# Reading an antibody interface on a bacterial ArsR-type domain, one mutation at a time

The target is an HTH arsR-type domain-containing protein from bacteria. Proteins of this family are typically DNA-binding transcription regulators. The binder is an antibody Fv, a heavy chain paired with a light chain.

Target sequence: MSTRQPASQLLDAGDPVLGEATALLKAMANENRLRILCLLNGTELSVSELNAKLSLSQSALSQHLAILRREGMVTTRRSSQTIYYSLQGEHAKRIIDALAKLYLA

Starting design, heavy chain (VH) then light chain (VL): VH: EVQLVESGGGLVQPGRSLKLSCLASGSTSSLFGMKWIRQAPGKGLEWVASIDDDGDDTYYADTVKGRFTISRDNARNTLYLQMTSLRSEDTALYYCAADEFSSYGTIKEFWGPGTVVTVSS VL: EIVLTQSPTTMAASPGEKVTLNCLASSSVRVMTWYQQKSGASPKLWIYGTSNLASGVPNRFSGSGSGTSYSLAISSMEAEDVATYYCLHYSLGSPSTFGAGTKLELK

The predicted pose of the binder on its target:
């Protein structure tokens, strides 16, 4: 393995890896979806709790959550009559951390 | 409920063209993603092409790229697949499928019964 | 393009047995989708986002995995589960890829 910067490693990994990275970025590239992911970082929230923290219609929130579920960014757990959302995997958390370093350092 | 019906299949010689249509009916206002999937006789499923809700982003399998064009007409609730330079390996049952946002952050997916394309000399 | 390898190609299970179907991706992916297709019928979305059951899917089904290795499991085989199951890599901005399928039969 040559001495390489992260950008060169991504290019050398080829089209499948770049495609996955692009899909991750597209899933996060919406202000409301980014807010949802930030709110879920390190915790669980119900749809009602998310709605209370966001200025969204119920249908708009449901559409964003559906996109995030399909993309494997969030998961759900049912407790009684309530559905709770939480982050799935580490990808969103790592991108949020990077964004915080860029803008809040 | 959404219903999808494909049409335009048939028997054609190699090198010829066909245009497939998929008419969506019912409560279609919440459909967002549409796609074509094909299945050769006795074989598995193969993704052919997909298109987003307003037609801006299209994606193609490598096996059809440059020969097939996916498009949609939202006013007519119709999805199209223009196929050119047809080959014997394009012989398959062609399915139309569409995704709908549902309540509580879920997705439903609807499929048509398919239309048969046979490419034979 | 990502290649999905499903194993086994064919599996038989008795009623009540646990079933696990595997899907191996040629490179790391974030998510896997599964379809069920019964003979003579159009496919049905079965599991999406790796672990979410589609509407109407019995709770005996589950999906799991990460990276390159994904699975669909049935905790207790029933006769109605006889079908071919396909994994699909679906992602925003990427071409989709199906596996070749696993045919599940009743023993």
């Amino acid at each position: 393995m040559s001495t390489r910067q992260p950008a060169s490693q991504l290019l050398d990994a080829g089209d499948p890896v770049l495609g996955e990275a692009t899909a991750l970025l597209k899933a996060m590239a919406n202000e409301n979806r980014l807010r949802i992911l930030c709110l879920l970082n390190g915790t669980e929230l119900s749809v009602s709790e998310l709605n209370a923290k966001l200025s969204l219609s119920q249908s708009a929130l449901s559409q964003h959550l559906a996109i995030l579920r399909r993309e494997g960014m969030v998961t759900t757990r049912r407790s009684s009559q309530t559905i709770y959302y939480s982050l799935q995997g580490e990808h969103a958390k790592r991108i949020i951390d990077a964004l915080a370093k860029l803008y809040l350092a | 409920e959404v219903q999808l019906v494909e049409s335009g299949g048939g028997l054609v010689q190699p090198g010829r063209s066909l245009k497939l249509s998929c008419l969506a009916s019912g409560s279609t206002s919440s459909l967002f993603g549409m796609k074509w999937i094909r299945q050769a006789p006795g074989k598995g499923l193969e993704w052919v092409a997909s298109i987003d809700d307003d037609g801006d982003d299209t994606y193609y399998a490598d096996t059809v790229k440059g020969r097939f064009t996916i498009s949609r007409d939202n006013a007519r609730n119709t999805l199209y697949l223009q196929m050119t330079s047809l080959r014997s390996e394009d012989t398959a049952l062609y399915y139309c499928a569409a995704d709908e946002f549902s309540s509580y952050g879920t997705i439903k997916e609807f499929w048509g019964p398919g239309t048969v394309v046979t490419v034979s000399s | 393009e990502i290649v999905l390898t499903q194993s086994p190609t064919t599996m038989a299970a008795s009623p009540g047995e646990k079933v696990t179907l595997n899907c191996l991706a040629s490179s790391s992916v974030r998510v896997m989708t599964w379809y069920q297709q019964k003979s003579g019928a159009s496919p049905k979305l079965w599991i999406y986002g790796t672990s979410n059951l589609a509407s109407g899917v019995p709770n005996r089904f589950s999906g799991s995995g990460s990276g390159t290795s994904y699975s669909l499991a049935i905790s207790s085989m029933e006769a109605e589960d006889v079908a071919t199951y396909y994994c699909l890599h679906y992602s925003l901005g990427s071409p989709s890829t199906f596996g070749a399928g696993t045919k599940l039969e009743l023993k």

Residues are counted straight along each chain, not by an antibody numbering scheme. The prefix H: marks the heavy chain and L: the light chain; target residues are always called target residues.

Everything said here about structure and binding comes from computer prediction, not from experiment.

In the starting model, the two chains divide the surface. The light chain covers a helical region around target Pro16, Glu20 and Leu24, and also reaches target Glu71 and His91. Its central residue is L:Arg30 in CDR-L1, which forms salt bridges with target Glu20 and Glu71. L:Leu92 lies against target Lys26, Ala27 and Glu71, while L:Asn52 and L:Tyr90 meet target Arg69 and Arg70.

The heavy chain works mainly through CDR-H3. H:Phe101 rests on target Gln63, Ala66 and Ile67, H:Ile107 covers target Ala66 and Arg70, and the backbone of H:Tyr104 hydrogen-bonds to target Tyr85. From CDR-H2, H:Tyr59 hydrogen-bonds to target Lys26. The surface is therefore mixed: acidic patches face the light chain, basic residues lie near both chains, and small nonpolar areas sit between them.

The starting design is the first incumbent, and each step mutates the incumbent of that moment.

## Step 1: L:S27D

L:Ser27 sits in CDR-L1, where it makes only slight contact with target Pro16. The mutation replaces a small polar side chain with a larger, negatively charged one.

Computed binding is about level with the incumbent, which stays in place. L:Asp27 now rests more fully against target Pro16. Proline offers no charge for the aspartate to pair with, which may be why the extra contact brings no clear gain.

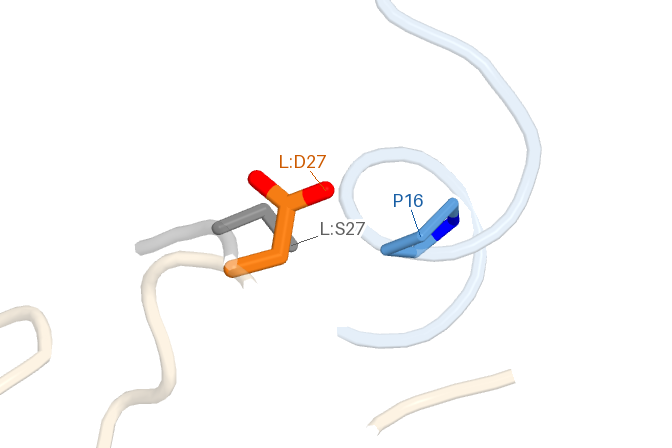
Close-up of L:S27D beside target Pro16, with the old side chain in gray, the new one in orange and the target residue in blue. Only one of the repeated predictions is pictured each time, with dashes for its possible hydrogen bonds; the text follows the consensus of the predictions, so the two can differ.

## Step 2: L:N52Q

L:Asn52, in CDR-L2, hydrogen-bonds to target Arg69 and lies against it. Glutamine carries the same amide group on a side chain one carbon longer.

The mutation is predicted to leave affinity roughly unchanged, so the incumbent is kept. L:Gln52 preserves both interactions with target Arg69, and H:Tyr104 additionally settles on target Ile83. The shared amide chemistry probably explains why the swap is tolerated.

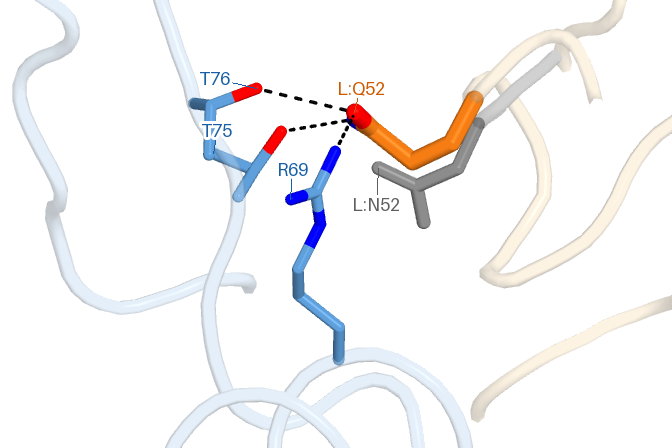
Close-up of L:N52Q with target Arg69, Thr75 and Thr76.

## Step 3: H:D99S/L:G93D

Two CDR3 loops change together. H:Asp99 makes marginal contact with target Arg70, and L:Gly93 comes just within reach of target Lys26. The first mutation removes a negative charge; the second adds one.

The pair is a far poorer predicted binder, and the incumbent remains. Neither new residue is placed reliably against the target, so there are no dependable new contacts to interpret. The result alone cannot say which mutation is responsible.

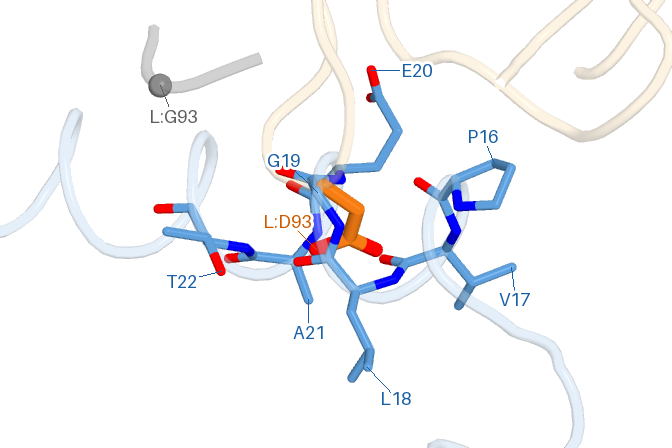
Close-up of L:G93D, with the variant laid onto the earlier design's pose, near target residues Pro16 to Thr22.

## Step 4: H:F32D/L:V29R

H:Phe32 in CDR-H1 lightly touches target Arg70, while L:Val29 in CDR-L1 rests on target Glu20. Both mutations exchange a nonpolar side chain for one whose charge is opposite to that of its target neighbor.

Despite this, the modelled interface neither clearly improves nor deteriorates, and the incumbent stands. H:Asp32 forms a salt bridge with target Arg70. L:Arg29 forms one with target Glu20 and hydrogen-bonds to the backbone of target Pro16, but L:His89 loses its hydrogen bond to target Glu20. The new charge pairs may be offset by that loss and by the nonpolar side chains given up.

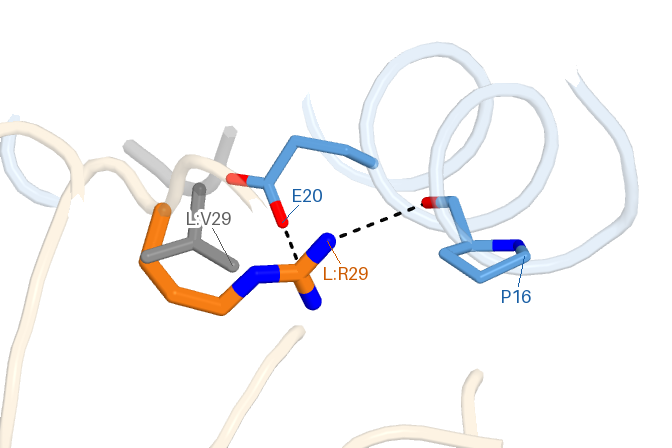
Close-up of L:V29R with target Pro16 and Glu20.

## Step 5: H:F101Q/L:R30E

This step alters two major contact residues. H:Phe101 covers target Gln63, Ala66 and Ile67. L:Arg30 forms salt bridges with target Glu20 and Glu71, hydrogen-bonds to the backbone of target Glu71, and lies against target Leu24 and His91. Its own backbone also hydrogen-bonds to target Glu20.

The double mutation is expected to reduce affinity greatly, so it is not carried forward. The model gives neither new side chain a trustworthy position at the interface. A likely contributor is charge: glutamate at L:30 would face target Glu20 and Glu71, like against like. The share due to H:F101Q remains unknown.

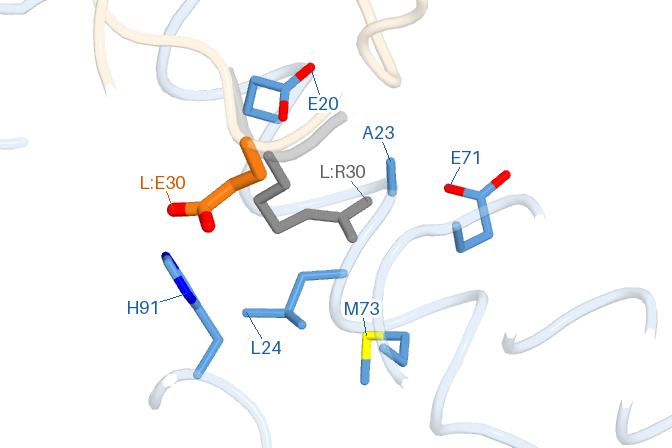
Close-up of L:R30E, with the variant laid onto the earlier design's pose, near target Glu20, Ala23, Leu24, Glu71, Met73 and His91.

## Step 6: L:V31P/L:G49A

L:Val31, next to L:Arg30 in CDR-L1, rests on target Glu71. L:Gly49 in CDR-L2 skims target Arg69, Arg70 and Gln88. Proline brings a ring that restricts the backbone, and alanine adds a single methyl group.

Computed binding goes down sharply, leaving the incumbent unchanged. Neither replacement has a dependable placement against the target. Proline may disturb the shape of CDR-L1, but the paired test cannot separate that from the effect of filling the glycine site.

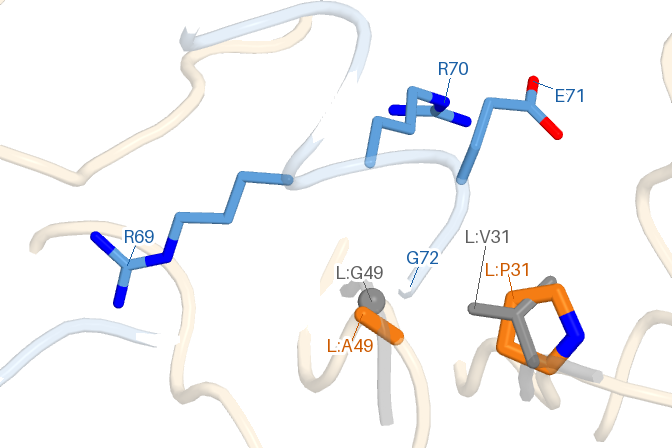
Close-up of L:V31P/L:G49A with target Arg69, Arg70, Glu71 and Gly72.

## Step 7: L:G93D

Here the CDR-L3 mutation from step 3 is tried alone. L:Gly93 has only a glancing contact with target Lys26, a residue whose positive charge could in principle attract aspartate.

On its own, the mutation is computed to be strongly unfavorable, and the incumbent is retained. L:Asp93 has no reliably modelled contact with the target. The added size at a glycine position may outweigh any attraction to target Lys26. This single mutation is enough to account for a large loss like that in step 3, though the effect of H:D99S is still unresolved.

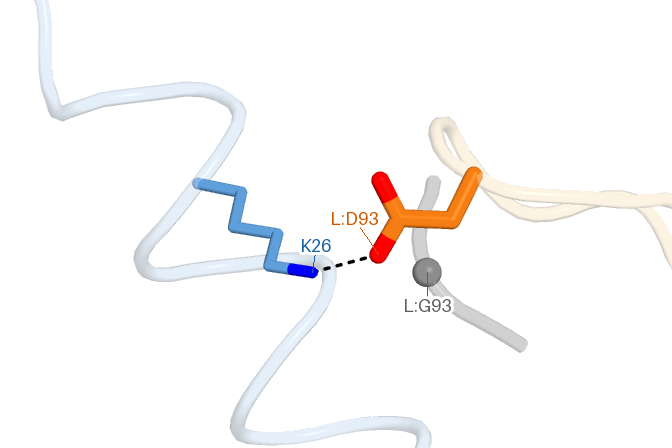
Close-up of L:G93D near target Lys26.

## Step 8: H:S30N/H:S103D

H:Ser30 in CDR-H1 and H:Ser103 in CDR-H3 both lack a lasting contact with the target. The mutations introduce an amide and a negative charge, respectively.

The pair is a better predicted binder and becomes the new incumbent. H:Asn30 just reaches target Ser59. The backbones of H:Ser102 and H:Asp103 now hydrogen-bond to target Ser62, H:Phe101 gains contact with target Ser62 while losing it with target Ala66, and H:Tyr104 rests on target Ile83. Because H:Asp103 bonds through its backbone, its side-chain charge does not directly explain the gain, and the two mutations cannot be ranked against each other.

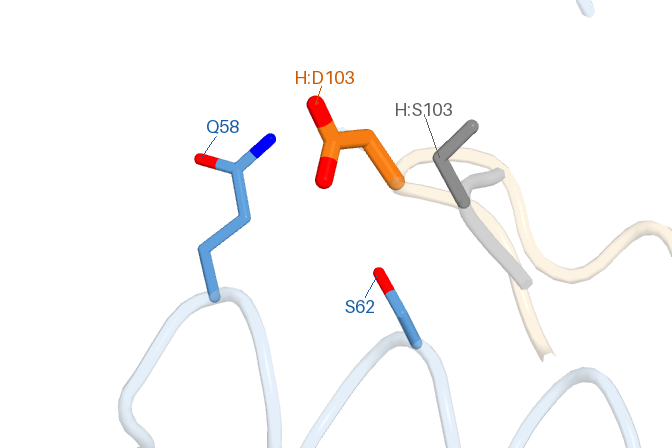
Close-up of H:S103D with target Gln58 and Ser62.

## Step 9: H:G55D/H:S102D

H:Gly55 in CDR-H2 has no lasting target contact. H:Ser102, in CDR-H3, hydrogen-bonds to target Ser62 through its backbone. Both positions receive aspartate.

The modelled interface improves again, and this version takes over as the incumbent. H:Asp55 and the existing H:Asp52 form salt bridges with target Lys26. H:Asp102 keeps its backbone bond to target Ser62, the backbone of H:Asp103 also reaches target Gln58, and H:Thr106 hydrogen-bonds to target Arg69. L:Asn52 no longer lies against target Arg69. Opposite charge near target Lys26 is a plausible source of benefit, but the mutations were not tested separately.

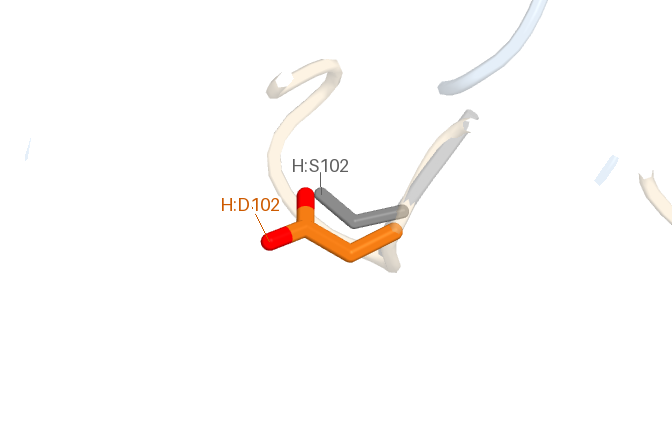
Close-up of H:S102D, with no target residue close enough to be drawn.

## Step 10: H:D57T/L:S91T

H:Asp57 in CDR-H2 forms a salt bridge with target Lys26. L:Ser91 in CDR-L3 lightly touches target Gly19, Glu20, Ala23 and Glu71. Threonine removes the charge at the first site and adds a methyl group at the second.

Predicted affinity holds about steady, and the incumbent is not replaced. H:Thr57 has no lasting target contact, and L:Thr91 grazes only target Glu20 and Ala23, although L:His89 now rests on target Glu20. Other acidic residues in CDR-H2 may cover for the missing charge.

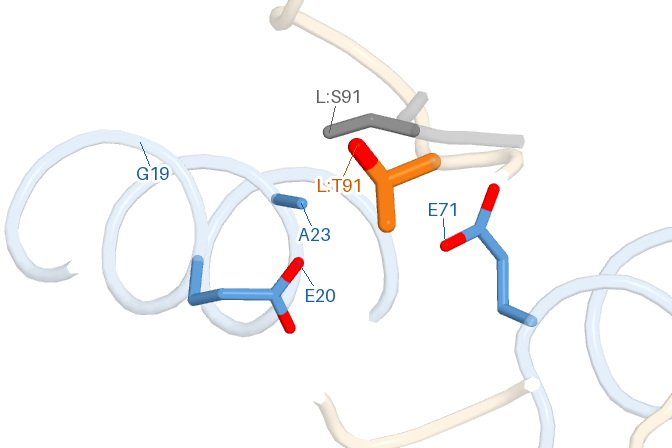
Close-up of L:S91T with target Gly19, Glu20, Ala23 and Glu71.

## Step 11: L:V29S

L:Val29 returns as a test site, this time alone. Its nonpolar side chain rests on target Glu20; serine is smaller and polar.

The result is nearly indistinguishable from the incumbent in computed binding, so nothing is carried forward. L:Ser29 keeps only a faint contact with target Glu20, and L:Ile2 stops resting on target Pro16. This edge of the interface apparently contributes little that depends on the valine's bulk.

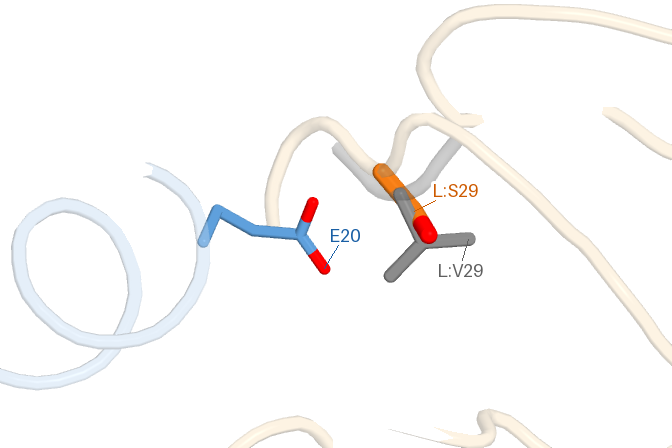
Close-up of L:V29S beside target Glu20.

## Step 12: H:F101T

In the incumbent, H:Phe101 spreads over target Ser59, Ser62, Gln63 and Ala66. Threonine is much smaller, has no aromatic ring and carries a hydroxyl group.

This single mutation is expected to enhance affinity, and it gives a new incumbent. H:Thr101 touches only target Ser62 and Gln63. Around it, H:Phe32 shifts from target Arg70 to Gln63, L:Tyr48 moves from target Arg69 to Arg70, and the backbone of H:Gly105 hydrogen-bonds to target Arg69. L:Val31 loses contact with target Gly72. The smaller side chain may give its neighbors room to settle better.

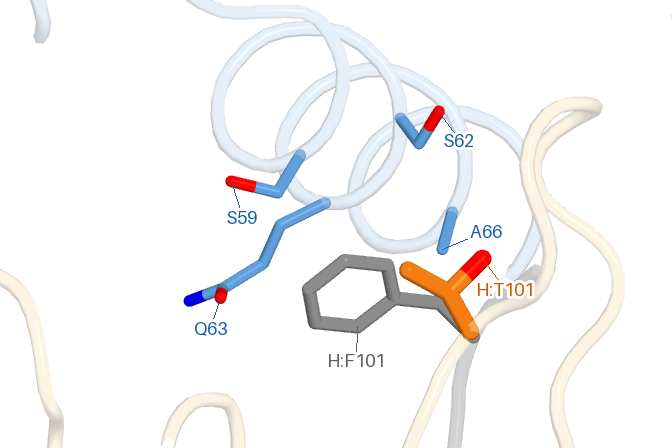
Close-up of H:F101T with target Ser59, Ser62, Gln63 and Ala66.

## Step 13: H:F32I/H:D53T

H:Phe32 now rests on target Gln63 and Ile67. H:Asp53 in CDR-H2 has no lasting target contact. The mutations remove an aromatic ring and a negative charge.

Together they make a poorer predicted binder, and the incumbent holds. H:Ile32 lies on target Gln63 and Ala66, H:Thr53 remains out of contact, and H:Asn30 gains a hydrogen bond to target Ser59. Isoleucine supplies neither the aromatic ring of phenylalanine nor the charge of the aspartate tried in step 4, which may matter here. The loss cannot be assigned to one mutation.

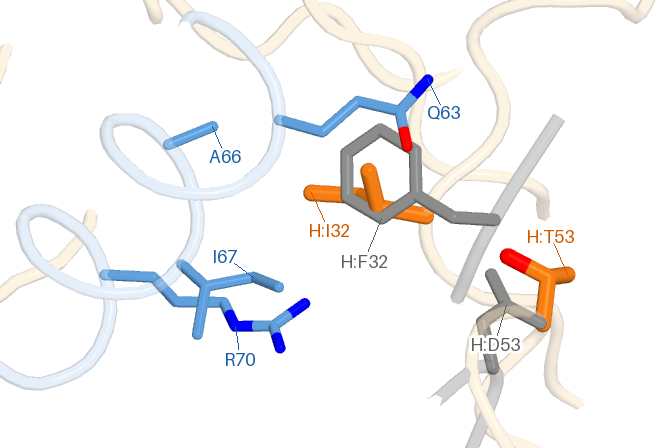
Close-up of H:F32I/H:D53T with target Gln63, Ala66, Ile67 and Arg70.

## Step 14: H:T106I/L:R30L

H:Thr106 hydrogen-bonds to target Arg69. L:Arg30 still forms its salt bridges with target Glu20 and Glu71. Both replacements are nonpolar.

The combination is computed to be very unfavorable, and the incumbent stays. H:Ile106 merely brushes target Arg69, Arg78 and Ile83. L:Leu30 retains its backbone hydrogen bond to target Glu20 and its contact with target His91, but both salt bridges disappear; L:Tyr48 gains contact with target Arg69. Losing positive charge between two target glutamates is a likely part of the damage, although H:T106I may add to it.

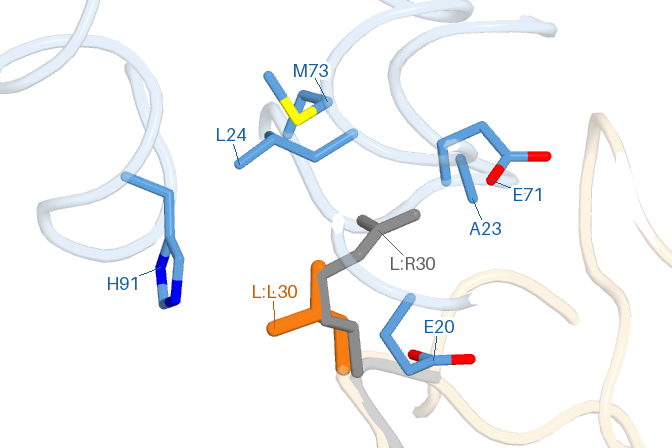
Close-up of L:R30L with target Glu20, Ala23, Leu24, Glu71, Met73 and His91.

## Step 15: L:S28R

L:Ser28 in CDR-L1 has a slight contact with target Glu20. Arginine is far larger and positively charged, so it could in principle pair with that glutamate.

Computed binding barely moves, and the incumbent remains. L:Arg28 still makes only a slight contact with target Glu20 and forms no salt bridge, while L:Tyr90 gains a hydrogen bond to target Arg70. Opposite charge seems to bring little when the side chain does not engage its partner.

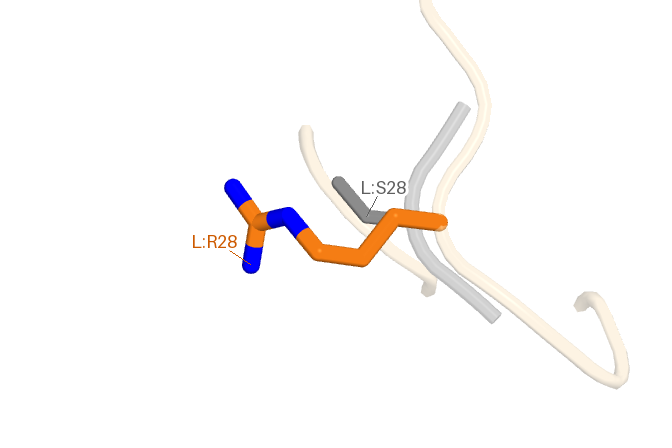
Close-up of L:S28R, with no target residue close enough to be drawn.

## Step 16: H:T101F/L:Y90G

H:Thr101 touches target Ser62 and Gln63, and L:Tyr90 in CDR-L3 rests on target Arg70. One mutation restores phenylalanine in CDR-H3; the other removes an entire side chain from CDR-L3.

The pair is expected to reduce affinity, so the incumbent keeps its place. H:Phe101 again spreads over target Ser59, Ser62, Gln63 and Ala66, but L:Gly90 has no lasting contact, and L:Asn52 no longer lies against target Arg69. The loss agrees with step 12, where threonine was favored over phenylalanine. Removing the aromatic L:Tyr90 may also hurt, but its share is not isolated.

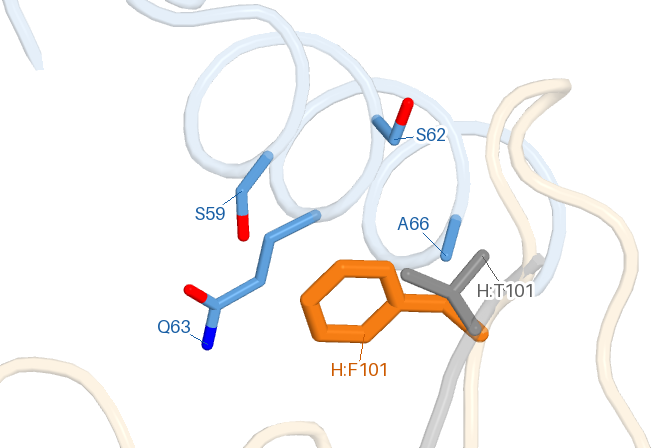
Close-up of H:T101F with target Ser59, Ser62, Gln63 and Ala66.

## Step 17: H:D102E/L:G49F

H:Asp102 hydrogen-bonds to target Ser62 through its backbone, and L:Gly49 slightly touches target Arg69 and Arg70. Glutamate keeps the charge on a longer side chain; phenylalanine puts a large ring where there was none.

The modelled interface deteriorates severely, and the incumbent is unchanged. L:Phe49 gains broad contact with target Ala66, Arg69 and Arg70. Elsewhere, H:Glu102 loses the bond to target Ser62, H:Thr106 loses its bond to target Arg69, and the backbone of L:Arg30 releases target Glu20. The bulky ring may disturb its surroundings, but H:D102E could share the blame.

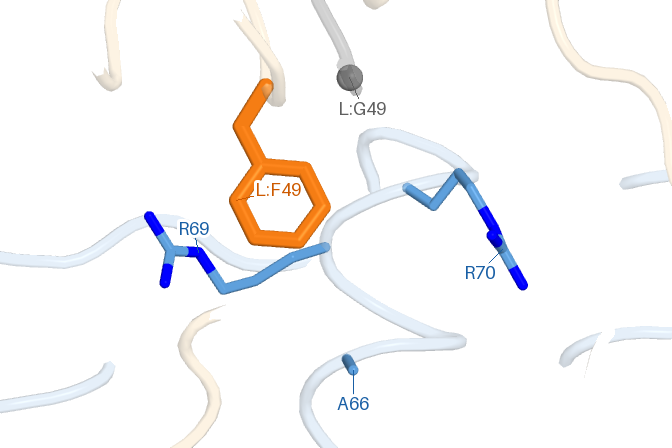
Close-up of L:G49F with target Ala66, Arg69 and Arg70.

## The final design

The overall best is the design from step 12. It carries H:S30N, H:G55D, H:F101T, H:S102D and H:S103D, with the light chain unchanged. It is a far better predicted binder than the starting design, though confidence in its modelled interface is only moderate.

Final design, heavy chain then light chain: VH: EVQLVESGGGLVQPGRSLKLSCLASGSTSNLFGMKWIRQAPGKGLEWVASIDDDDDDTYYADTVKGRFTISRDNARNTLYLQMTSLRSEDTALYYCAADETDDYGTIKEFWGPGTVVTVSS VL: EIVLTQSPTTMAASPGEKVTLNCLASSSVRVMTWYQQKSGASPKLWIYGTSNLASGVPNRFSGSGSGTSYSLAISSMEAEDVATYYCLHYSLGSPSTFGAGTKLELK

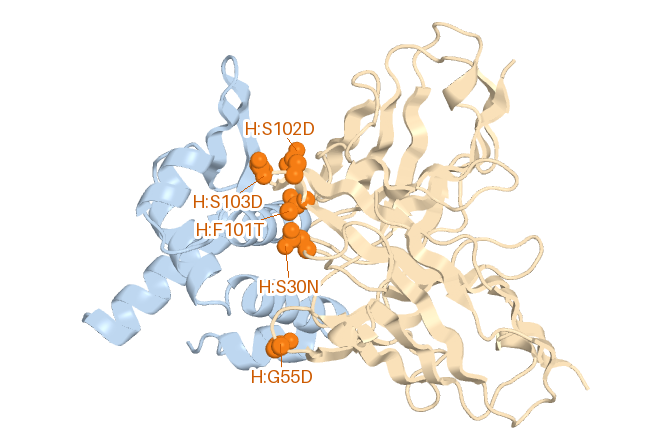
The whole final complex, with the target in pale blue, the binder in pale orange and the side chains that differ from the start as orange spheres.

## What this target wants from a binder

The predictions favor a positive charge at L:30, between target Glu20 and Glu71. Glutamate and leucine there both accompany large losses, though each came with a second mutation. Around it, L:27, L:28 and L:29 tolerate the changes tried without clear gain, even when a new salt bridge forms.

Near target Lys26, the predictions favor acidic residues in CDR-H2. The exact partner is uncertain: H:Asp55 pairs with this lysine in step 9, but H:Asp57 does so in the final model, where H:Asp54 pairs with target Arg33. Losing H:Asp57 alongside L:S91T changes little, so no single aspartate is shown to be essential.

In CDR-H3, a small threonine at H:101 is favored over phenylalanine, the clearest gain from a single mutation. Aspartates at H:102 and H:103 belong to improved pairs, with their backbones contacting target Ser62. H:Thr106 offers a polar contact to target Arg69, and an aromatic residue at H:32 looks preferable to isoleucine, but neither preference is isolated.

On the light chain, an amide at L:52 suits target Arg69, whether from asparagine or glutamine. L:Tyr90 and L:Leu92 supply an aromatic and a nonpolar contact; the first was changed only in a pair, the second never.

The clearest thing to avoid is aspartate at L:93, which is strongly unfavorable even alone. Keeping glycine at L:49 is also prudent, since both alanine and phenylalanine appear in much poorer pairs. The broader lesson is that more contact, or a matching charge, does not guarantee better predicted binding: the side chain must also fit without upsetting its neighbors.